User: The target is a MoaD/ThiS family protein from Candidatus Lokiarchaeota, possibly just one domain of it. Its sequence is: MKEMNSITIELRIFANLRDILGFKITKLDITKGSTIRDLLFYIRDNFSAGADFIQNVLDSTGEKMLPYVKILINGRILMGSNLLKTEINEENSVIAIFPPVGGG

The starting design is a 77-residue minibinder: SSEEEELEKRRLDILFEFLDEISDLVYEGRVTEEELEEYLRIARKMKKSEIFKAEGAQSILQLIESYIKEAIKKLSQ

Here is the predicted structure of the unmutated complex.
Amino acid sequence: MKEMNSITIELRIFANLRDILGFKITKLDITKGSTIRDLLFYIRDNFSAGADFIQNVLDSTGEKMLPYVKILINGRILMGSNLLKTEINEENSVIAIFPPVGGG
Amino acid sequence: SSEEEELEKRRLDILFEFLDEISDLVYEGRVTEEELEEYLRIARKMKKSEIFKAEGAQSILQLIESYIKEAIKKLSQ
């Protein structure tokens, strides 16, 4: 049973991140108002390859995205120094995580 | 409206599937420069379409175009 403060999101994973996690698309239940950072750490902690995933998305401090990794909410690319603090509040939001071409 | 939201979600799905196909081919090394040029032409045509004029769709299409251009640049080196 879904808790009152929970929303369902669709997570889309691309290219080498797909090989790491083993799926292209999944549905996740998260706490309404979770940040992008909260979501990335949720993936780290709740998927068997989560440690490998997070190393390909965040720097070693967990404070910054690695260069050229893109995160989109409902098609809009998140930008700026505060992108990891962006809150996810809407039921059925689509979150896409897209890696760079051939490293950087 | 709910109907408009569902239609836009389907448009975004189409664009995400296009991005997925291109990025997989590039990542796996299974695409030629000529094929990427054709995908670039298609992406540019989509950007001009009334179907994909909403901000989210345009943002994904800009990402697709930029990704293809970078992939072409890497193949031509």
């Amino acid at each position: 049973m879904k808790e009152m403060n929970s929303i369902t999101i669709e997570l889309r994973i691309f290219a080498n991140l797909r090989d790491i996690l083993g799926f292209k698309i999944t549905k996740l239940d998260i706490t309404k108002g979770s940040t992008i950072r909260d979501l990335l750490f949720y993936i780290r902690d709740n998927f068997s390859a989560g440690a490998d995933f997070i190393q390909n998305v965040l720097d070693s401090t967990g404070e910054k995205m690695l260069p050229y990794v893109k995160i989109l909410i409902n098609g809009r690319i998140l930008m700026g120094s505060n992108l990891l603090k962006t809150e996810i509040n809407e039921e059925n939001s689509v979150i896409a995580i897209f890696p760079p071409v051939g490293g950087g | 409206s709910s109907e408009e939201e569902e239609l836009e979600k389907r448009r975004l799905d189409i664009l995400f599937e296009f991005l997925d196909e291109i990025s997989d081919l590039v990542y796996e090394g299974r695409v030629t420069e000529e094929e990427l040029e054709e995908y670039l032409r298609i992406a540019r045509k989509m950007k001009k379409s009334e179907i994909f004029k909403a901000e989210g769709a345009q943002s994904i299409l800009q990402l697709i175009e930029s990704y293809i251009k970078e992939a072409i640049k890497k193949l031509s080196q």

Where does it sit on the target?

Expert: Its first and third helices cover target strand residues R12, F14, L72, A96 and F98. Around these lie a helix bearing R18 and D19, a loop from N74 to I77, and the tail at V101. All structures and binding outcomes here are computed, not measured. Each variant is compared with the template, the best design up to that point, and every change is in the binder.

User: Does D to Y at position 20, with L to Y at 63, raise, lower or preserve binding?

Expert: It is predicted to lower it. In helix 1, Y20 trades a salt bridge with target K24 for packing and a hydrogen bond to the target backbone. In helix 3, Y63 keeps target F98 but leaves L72. Binder S23 and S59 also lose their contacts, so the larger rings may be nudging the helices out of place.

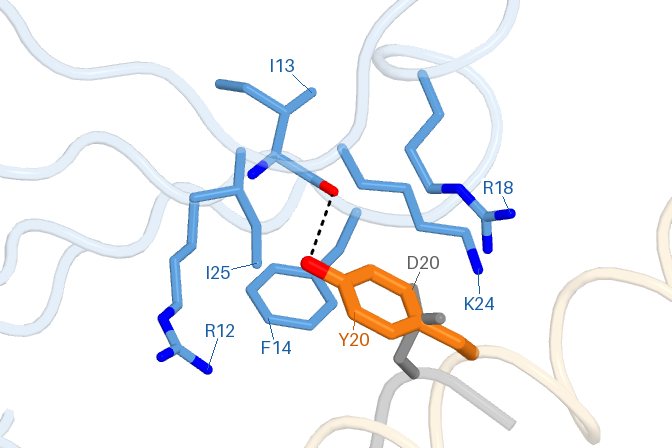
D to Y at 20 near target F14, R18 and K24, with the old side chain gray, the new one orange and target residues blue. Dashes in these pictures mark polar contacts in a single prediction; the text goes by what most predictions agree on, which may be fewer bonds.

User: Would F to H at 16, with L to W at 19, make a stronger or weaker candidate?

Expert: Far weaker, it seems, with no reliable placement on the target. In the template, F16 lies against target R12, F14 and A96, and L19 against F14 and F98. Histidine is more polar and tryptophan much bulkier, so either could disrupt this largely hydrophobic patch.

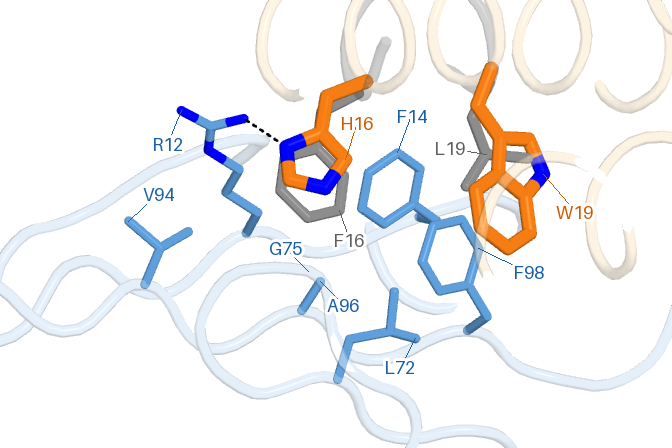
F to H at 16 and L to W at 19, with target R12, F14, A96 and F98.

User: Good or bad for binding: L to I at 19, D to S at 20, D to E at 24 and E to L at 55?

Expert: Neither, by prediction, so the template stays. I19 keeps target F98 but loses F14. S20 gives up the salt bridge to target K24 and hydrogen-bonds to R18, while E24 preserves its own bridge to R18. L55 lets go of target R76. Extra packing from binder I60 and L63 may offset the losses.

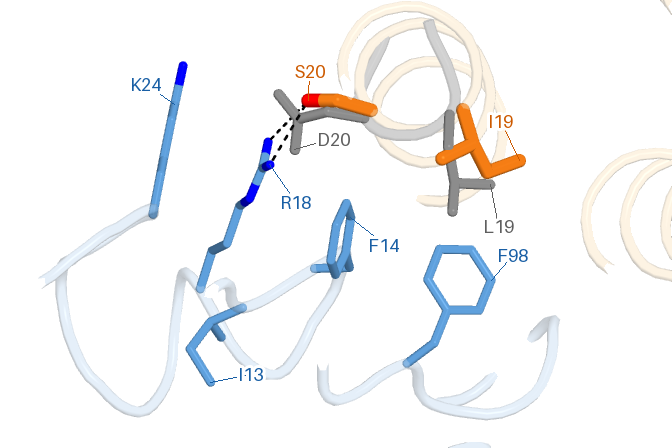
D to S at 20 and L to I at 19, with target F14, R18, K24 and F98.

User: Do F to Y at 16, Y to Q at 27, T to S at 32 and E to A at 70 strengthen the hold?

Expert: No, predicted binding stays roughly where it is. Y16 retains the phenylalanine's contacts, and its hydroxyl can reach the backbone of target G75. However, Q27 loses target N16 and D19, keeping only A15. A70 still meets target V101, though binder K74 no longer does, and loop position 32 stays clear of the target. Gains and losses may cancel.

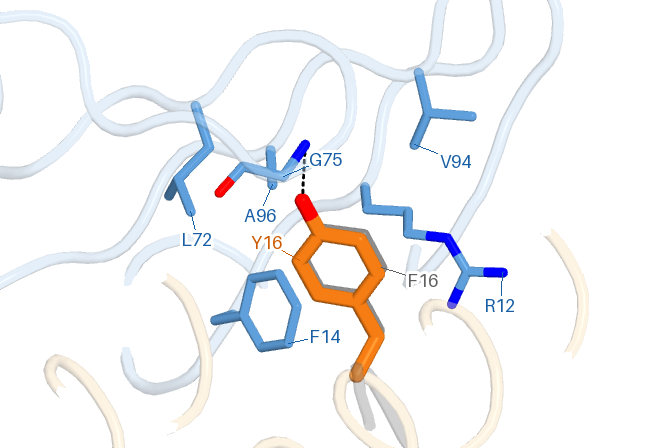
F to Y at 16, with target R12, F14, G75 and A96.

User: Which way does binding move with D to S at 13 and E to S at 28?

Expert: Down, in the prediction. D13 forms a salt bridge with target R12, albeit near the like charge of E10, whereas S13 only grazes R12. Position 28 has no lasting contact either way, and binder E55 loses its packing against target R76. The lost bridge might matter, but the two changes cannot be separated here.

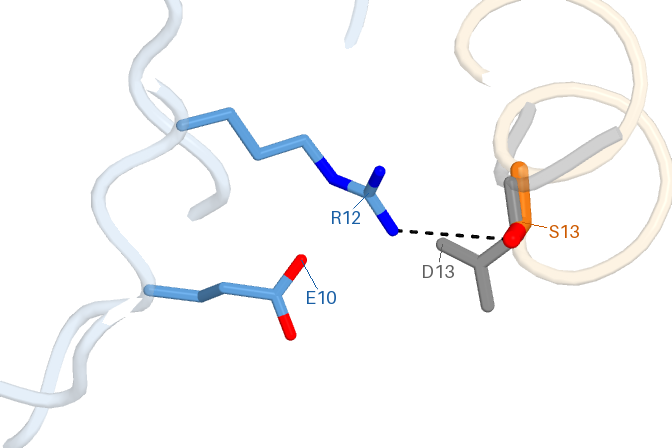
D to S at 13, beside target E10 and R12.

User: Is a variant with I to L at 60 and L to A at 63 stronger or weaker?

Expert: Neither; it seems equivalent and is not kept. L60 stays against target G75 and adds a hydrogen bond between the backbones. A63 loses target L72 and F98 but meets I77. A large side chain at 63 thus appears dispensable, at least alongside L60.

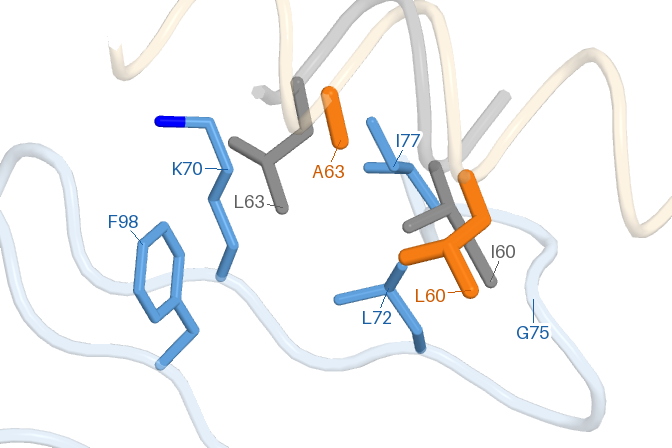
L to A at 63 and I to L at 60, with target L72, G75, I77 and F98.

User: Are F to K at 16 and E to Q at 70 good or bad for binding?

Expert: Very bad, as modelled, leaving no trustworthy bound arrangement. Lysine replaces the ring lying against target F14 and A96 with a positive charge near R12. That is a likelier cause than the milder change at 70, beside target V101, though neither is tested alone.

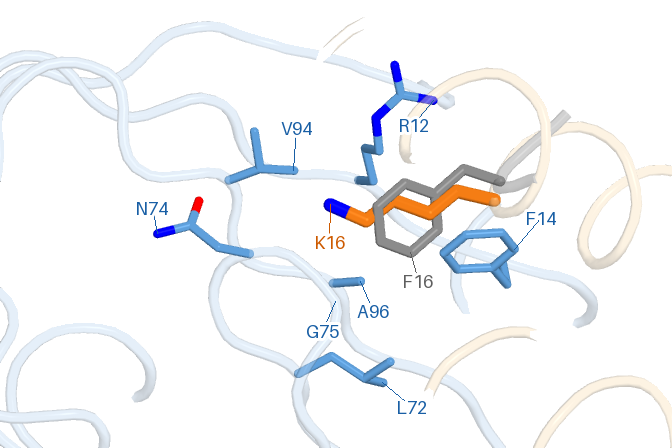
F to K at 16, overlaid on the earlier design's pose, with target R12, F14 and A96.

User: Does pairing D to S at 13 with F to Y at 16 tighten the grip?

Expert: Yes, predicted binding strengthens, and this becomes the template. S13 now hydrogen-bonds to target R12 without placing an acid near E10. Y16 keeps the aromatic packing and bonds to the backbone of target G75. Both changes appear earlier without a gain, so their effects seem to depend on what accompanies them.

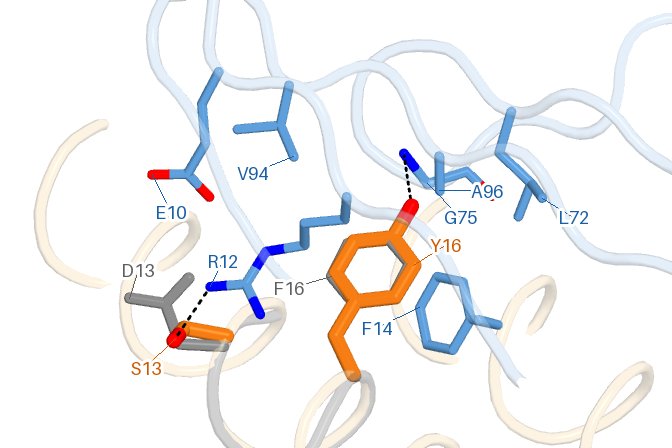
F to Y at 16 and D to S at 13, with target E10, R12, F14 and G75.

User: What happens to binding with S to E at 13, G to L at 56, Y to W at 67 and K to N at 74?

Expert: It is predicted to fall sharply. E13 restores a salt bridge to target R12, but also the repulsion from E10. L56 puts bulk against target R76, where glycine only skims the loop. W67 keeps target V101 but loses F98, as does binder S23. The shorter N74 loses the hydrogen bond and packing that lysine makes with V101. Any of these could contribute.

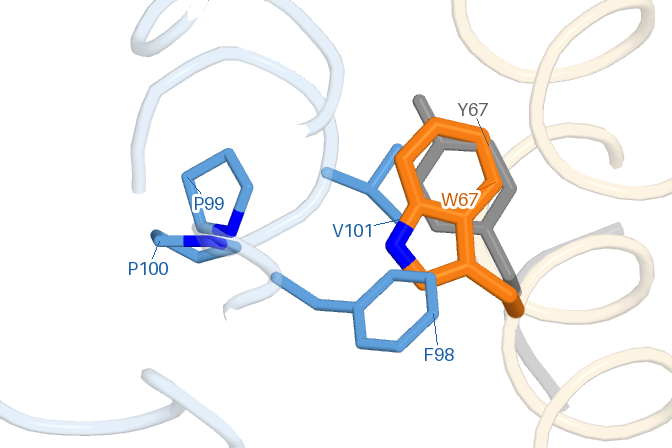
Y to W at 67, with target F98, P99, P100 and V101.

User: Would S to G at 59 and K to Y at 74 give a stronger or weaker candidate?

Expert: Stronger, it seems, and both changes enter the template. G59 gives up a hydrogen bond to target G75, but binder I60 gains a backbone bond there and L63 reaches target K70. Removing the side chain may let helix 3 settle closer. Y74 also sacrifices a hydrogen bond, laying its ring against target V101 and G102.

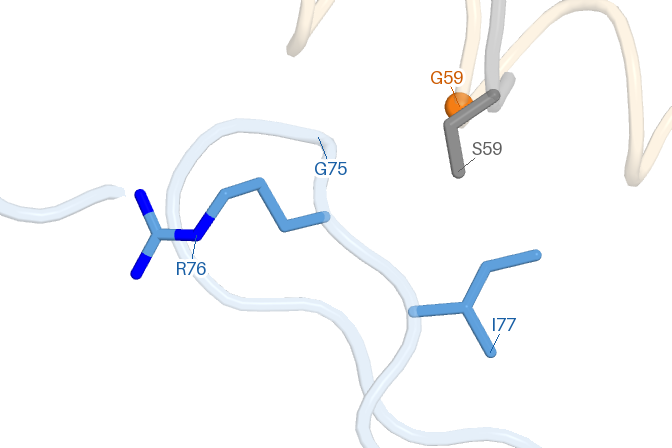
S to G at 59, beside target G75, R76 and I77.

User: Good or bad: G to E at 56 with E to T at 70?

Expert: Very bad, according to the prediction. E56 only brushes target N74 through R76, as glycine does, and T70 still meets V101. Binder Y16 loses target F14 while regaining a bond to G75. These shifts hardly explain so large a drop, though both variants that replace G56 fare poorly, hinting at limited room.

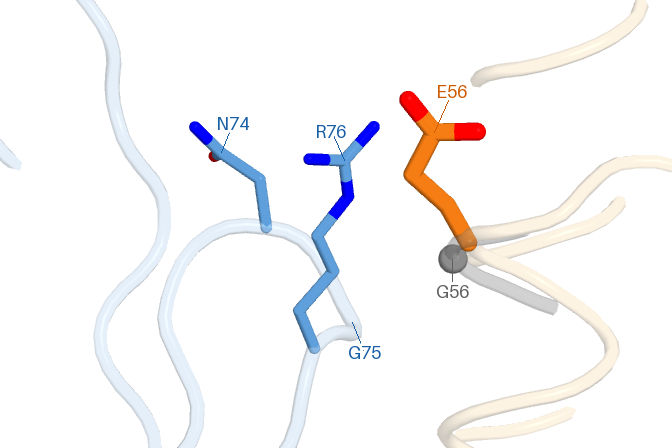
G to E at 56, beside target N74, G75 and R76.

User: Do K to E at 9 and E to K at 70 strengthen binding?

Expert: No, it is expected to get much weaker. Position 9 loses only a faint contact with target N92, and the new lysine at 70 still rests against V101. The contacts do not account for the result. The charge reversals might disturb wider electrostatics or the binder's own helices.

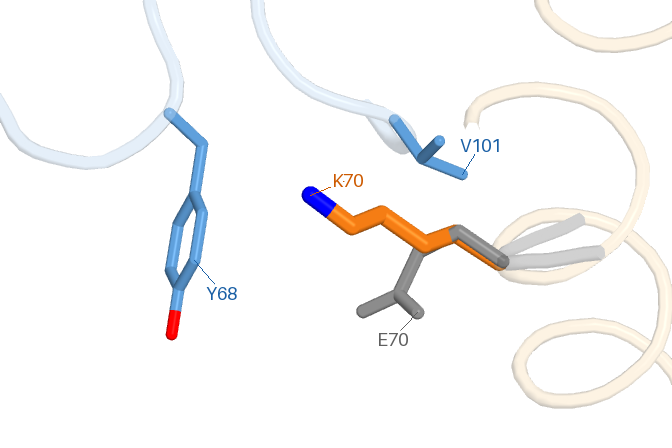
E to K at 70, with target Y68 and V101.

User: Do E to R at 28, E to P at 55, Q to S at 62 and E to A at 70 raise, lower or preserve binding?

Expert: They are predicted to raise it, and all four join the template. R28 forms a salt bridge with target D19, a partner that would repel the old glutamate. P55 maintains packing against target R76, and binder L12 now meets target N74. S62 stays out of contact, while A70 only grazes target V101. The new bridge is a plausible contributor, but it is not isolated.

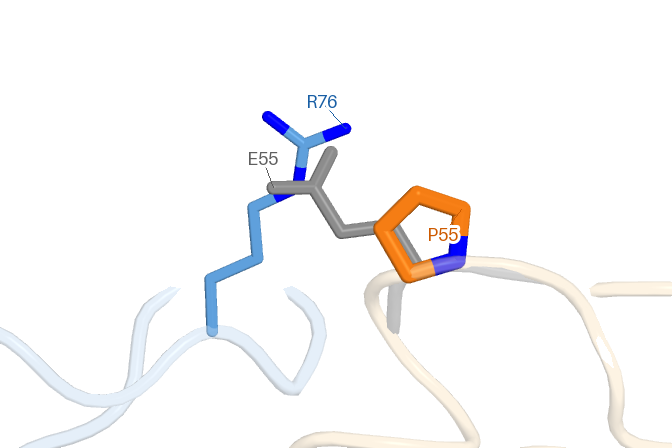
E to P at 55, beside target R76.

User: Is the candidate stronger or weaker with K to R at 9 and L to Q at 12?

Expert: It looks equivalent in the prediction, so the template stands. Arginine, like lysine, is positive and only just reaches target N92. Q12 replaces packing against target N74 with a hydrogen bond to its backbone, apparently an even exchange.

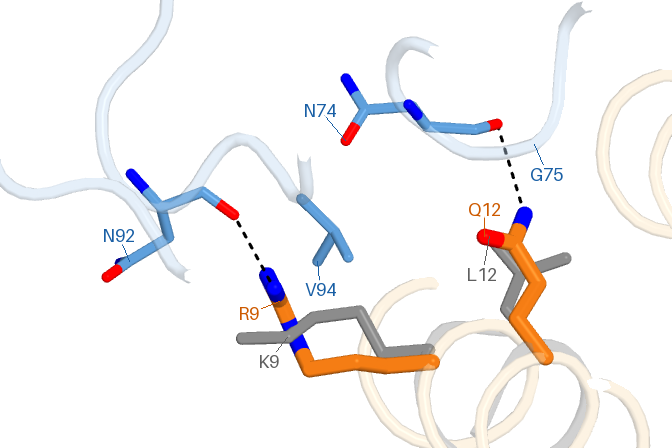
L to Q at 12 and K to R at 9, with target N74 and N92.

User: Is L to Q at 12 good or bad when combined with D to S at 24?

Expert: Neither, as computed, and the template is unchanged. Q12 makes the same bond to target N74. S24 loses the salt bridge to target R18 with no evident overall cost, suggesting that this bridge is optional.

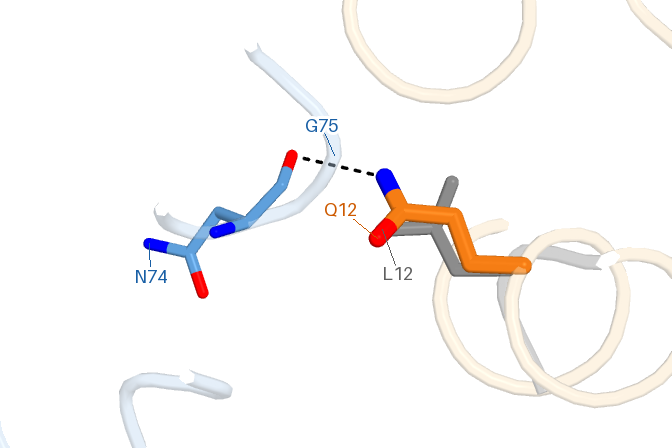
L to Q at 12, beside target N74 and G75.

User: Do L to K at 25 and V to I at 31 strengthen the hold?

Expert: Yes, predicted binding improves, and both are kept. Position 25 is in helix 1 and 31 is in a loop, and neither has a lasting target contact before or after. Contacts therefore offer no explanation, though an effect on the binder's own fold is possible.

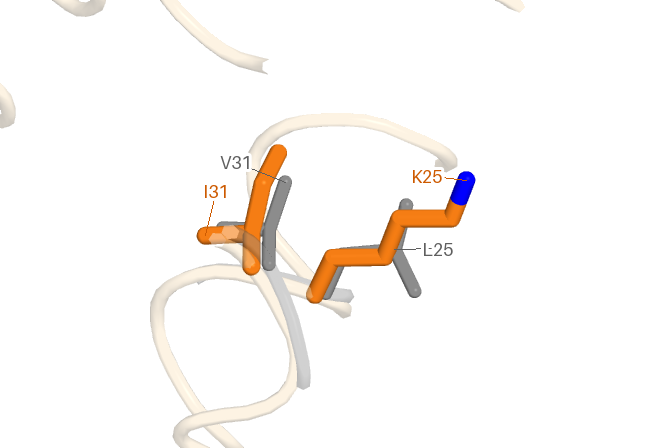
L to K at 25 and V to I at 31, with no target residue near enough to draw.

User: Which design is best overall?

Expert: That last variant, which has a confidently modelled interface and is predicted to bind far better than the start: SSEEEELEKRRLSILYEFLDEISDKVYRGRITEEELEEYLRIARKMKKSEIFKAPGAQGILSLIESYIKAAIKYLSQ

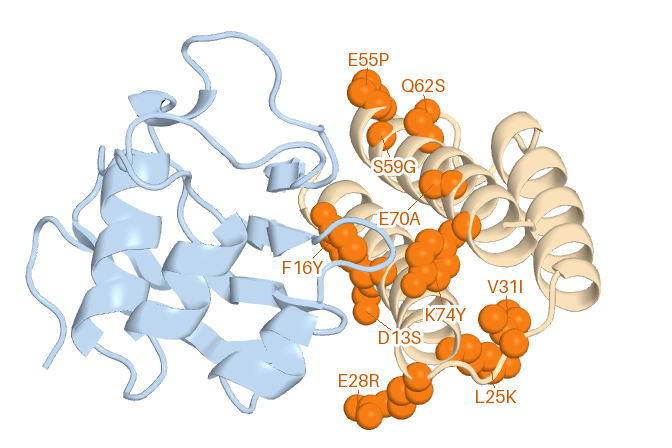
The final complex, with the target pale blue, the binder pale orange and side chains that differ from the start as orange spheres.

User: What does this target want from a binder?

Expert: The predictions favor a hydrophobic center over target F14, A96 and F98, with an aromatic ring, here tyrosine, at binder position 16 and a medium aliphatic residue at 19. Binder L63 and Y67 extend the packing around F98, though 63 can shrink. Beside the target loop at G75 and R76, the best design has glycine at 56 and 59 and proline at 55. Its Y74 covers target V101.

At the rim, the favored combination has serine at 13 for target R12, an acid at 20 for R18 and K24, and tyrosine at 27 with arginine at 28 for D19. Positions 12 and 24 appear more forgiving.

The predictions discourage histidine or lysine at 16, larger rings at 19, 20, 63 or 67, added bulk at 56, and charge reversals at 9 and 70, while only glutamate and alanine at 70 appear in variants that hold up. Each of these warnings comes from combined changes, so none is established for one position alone.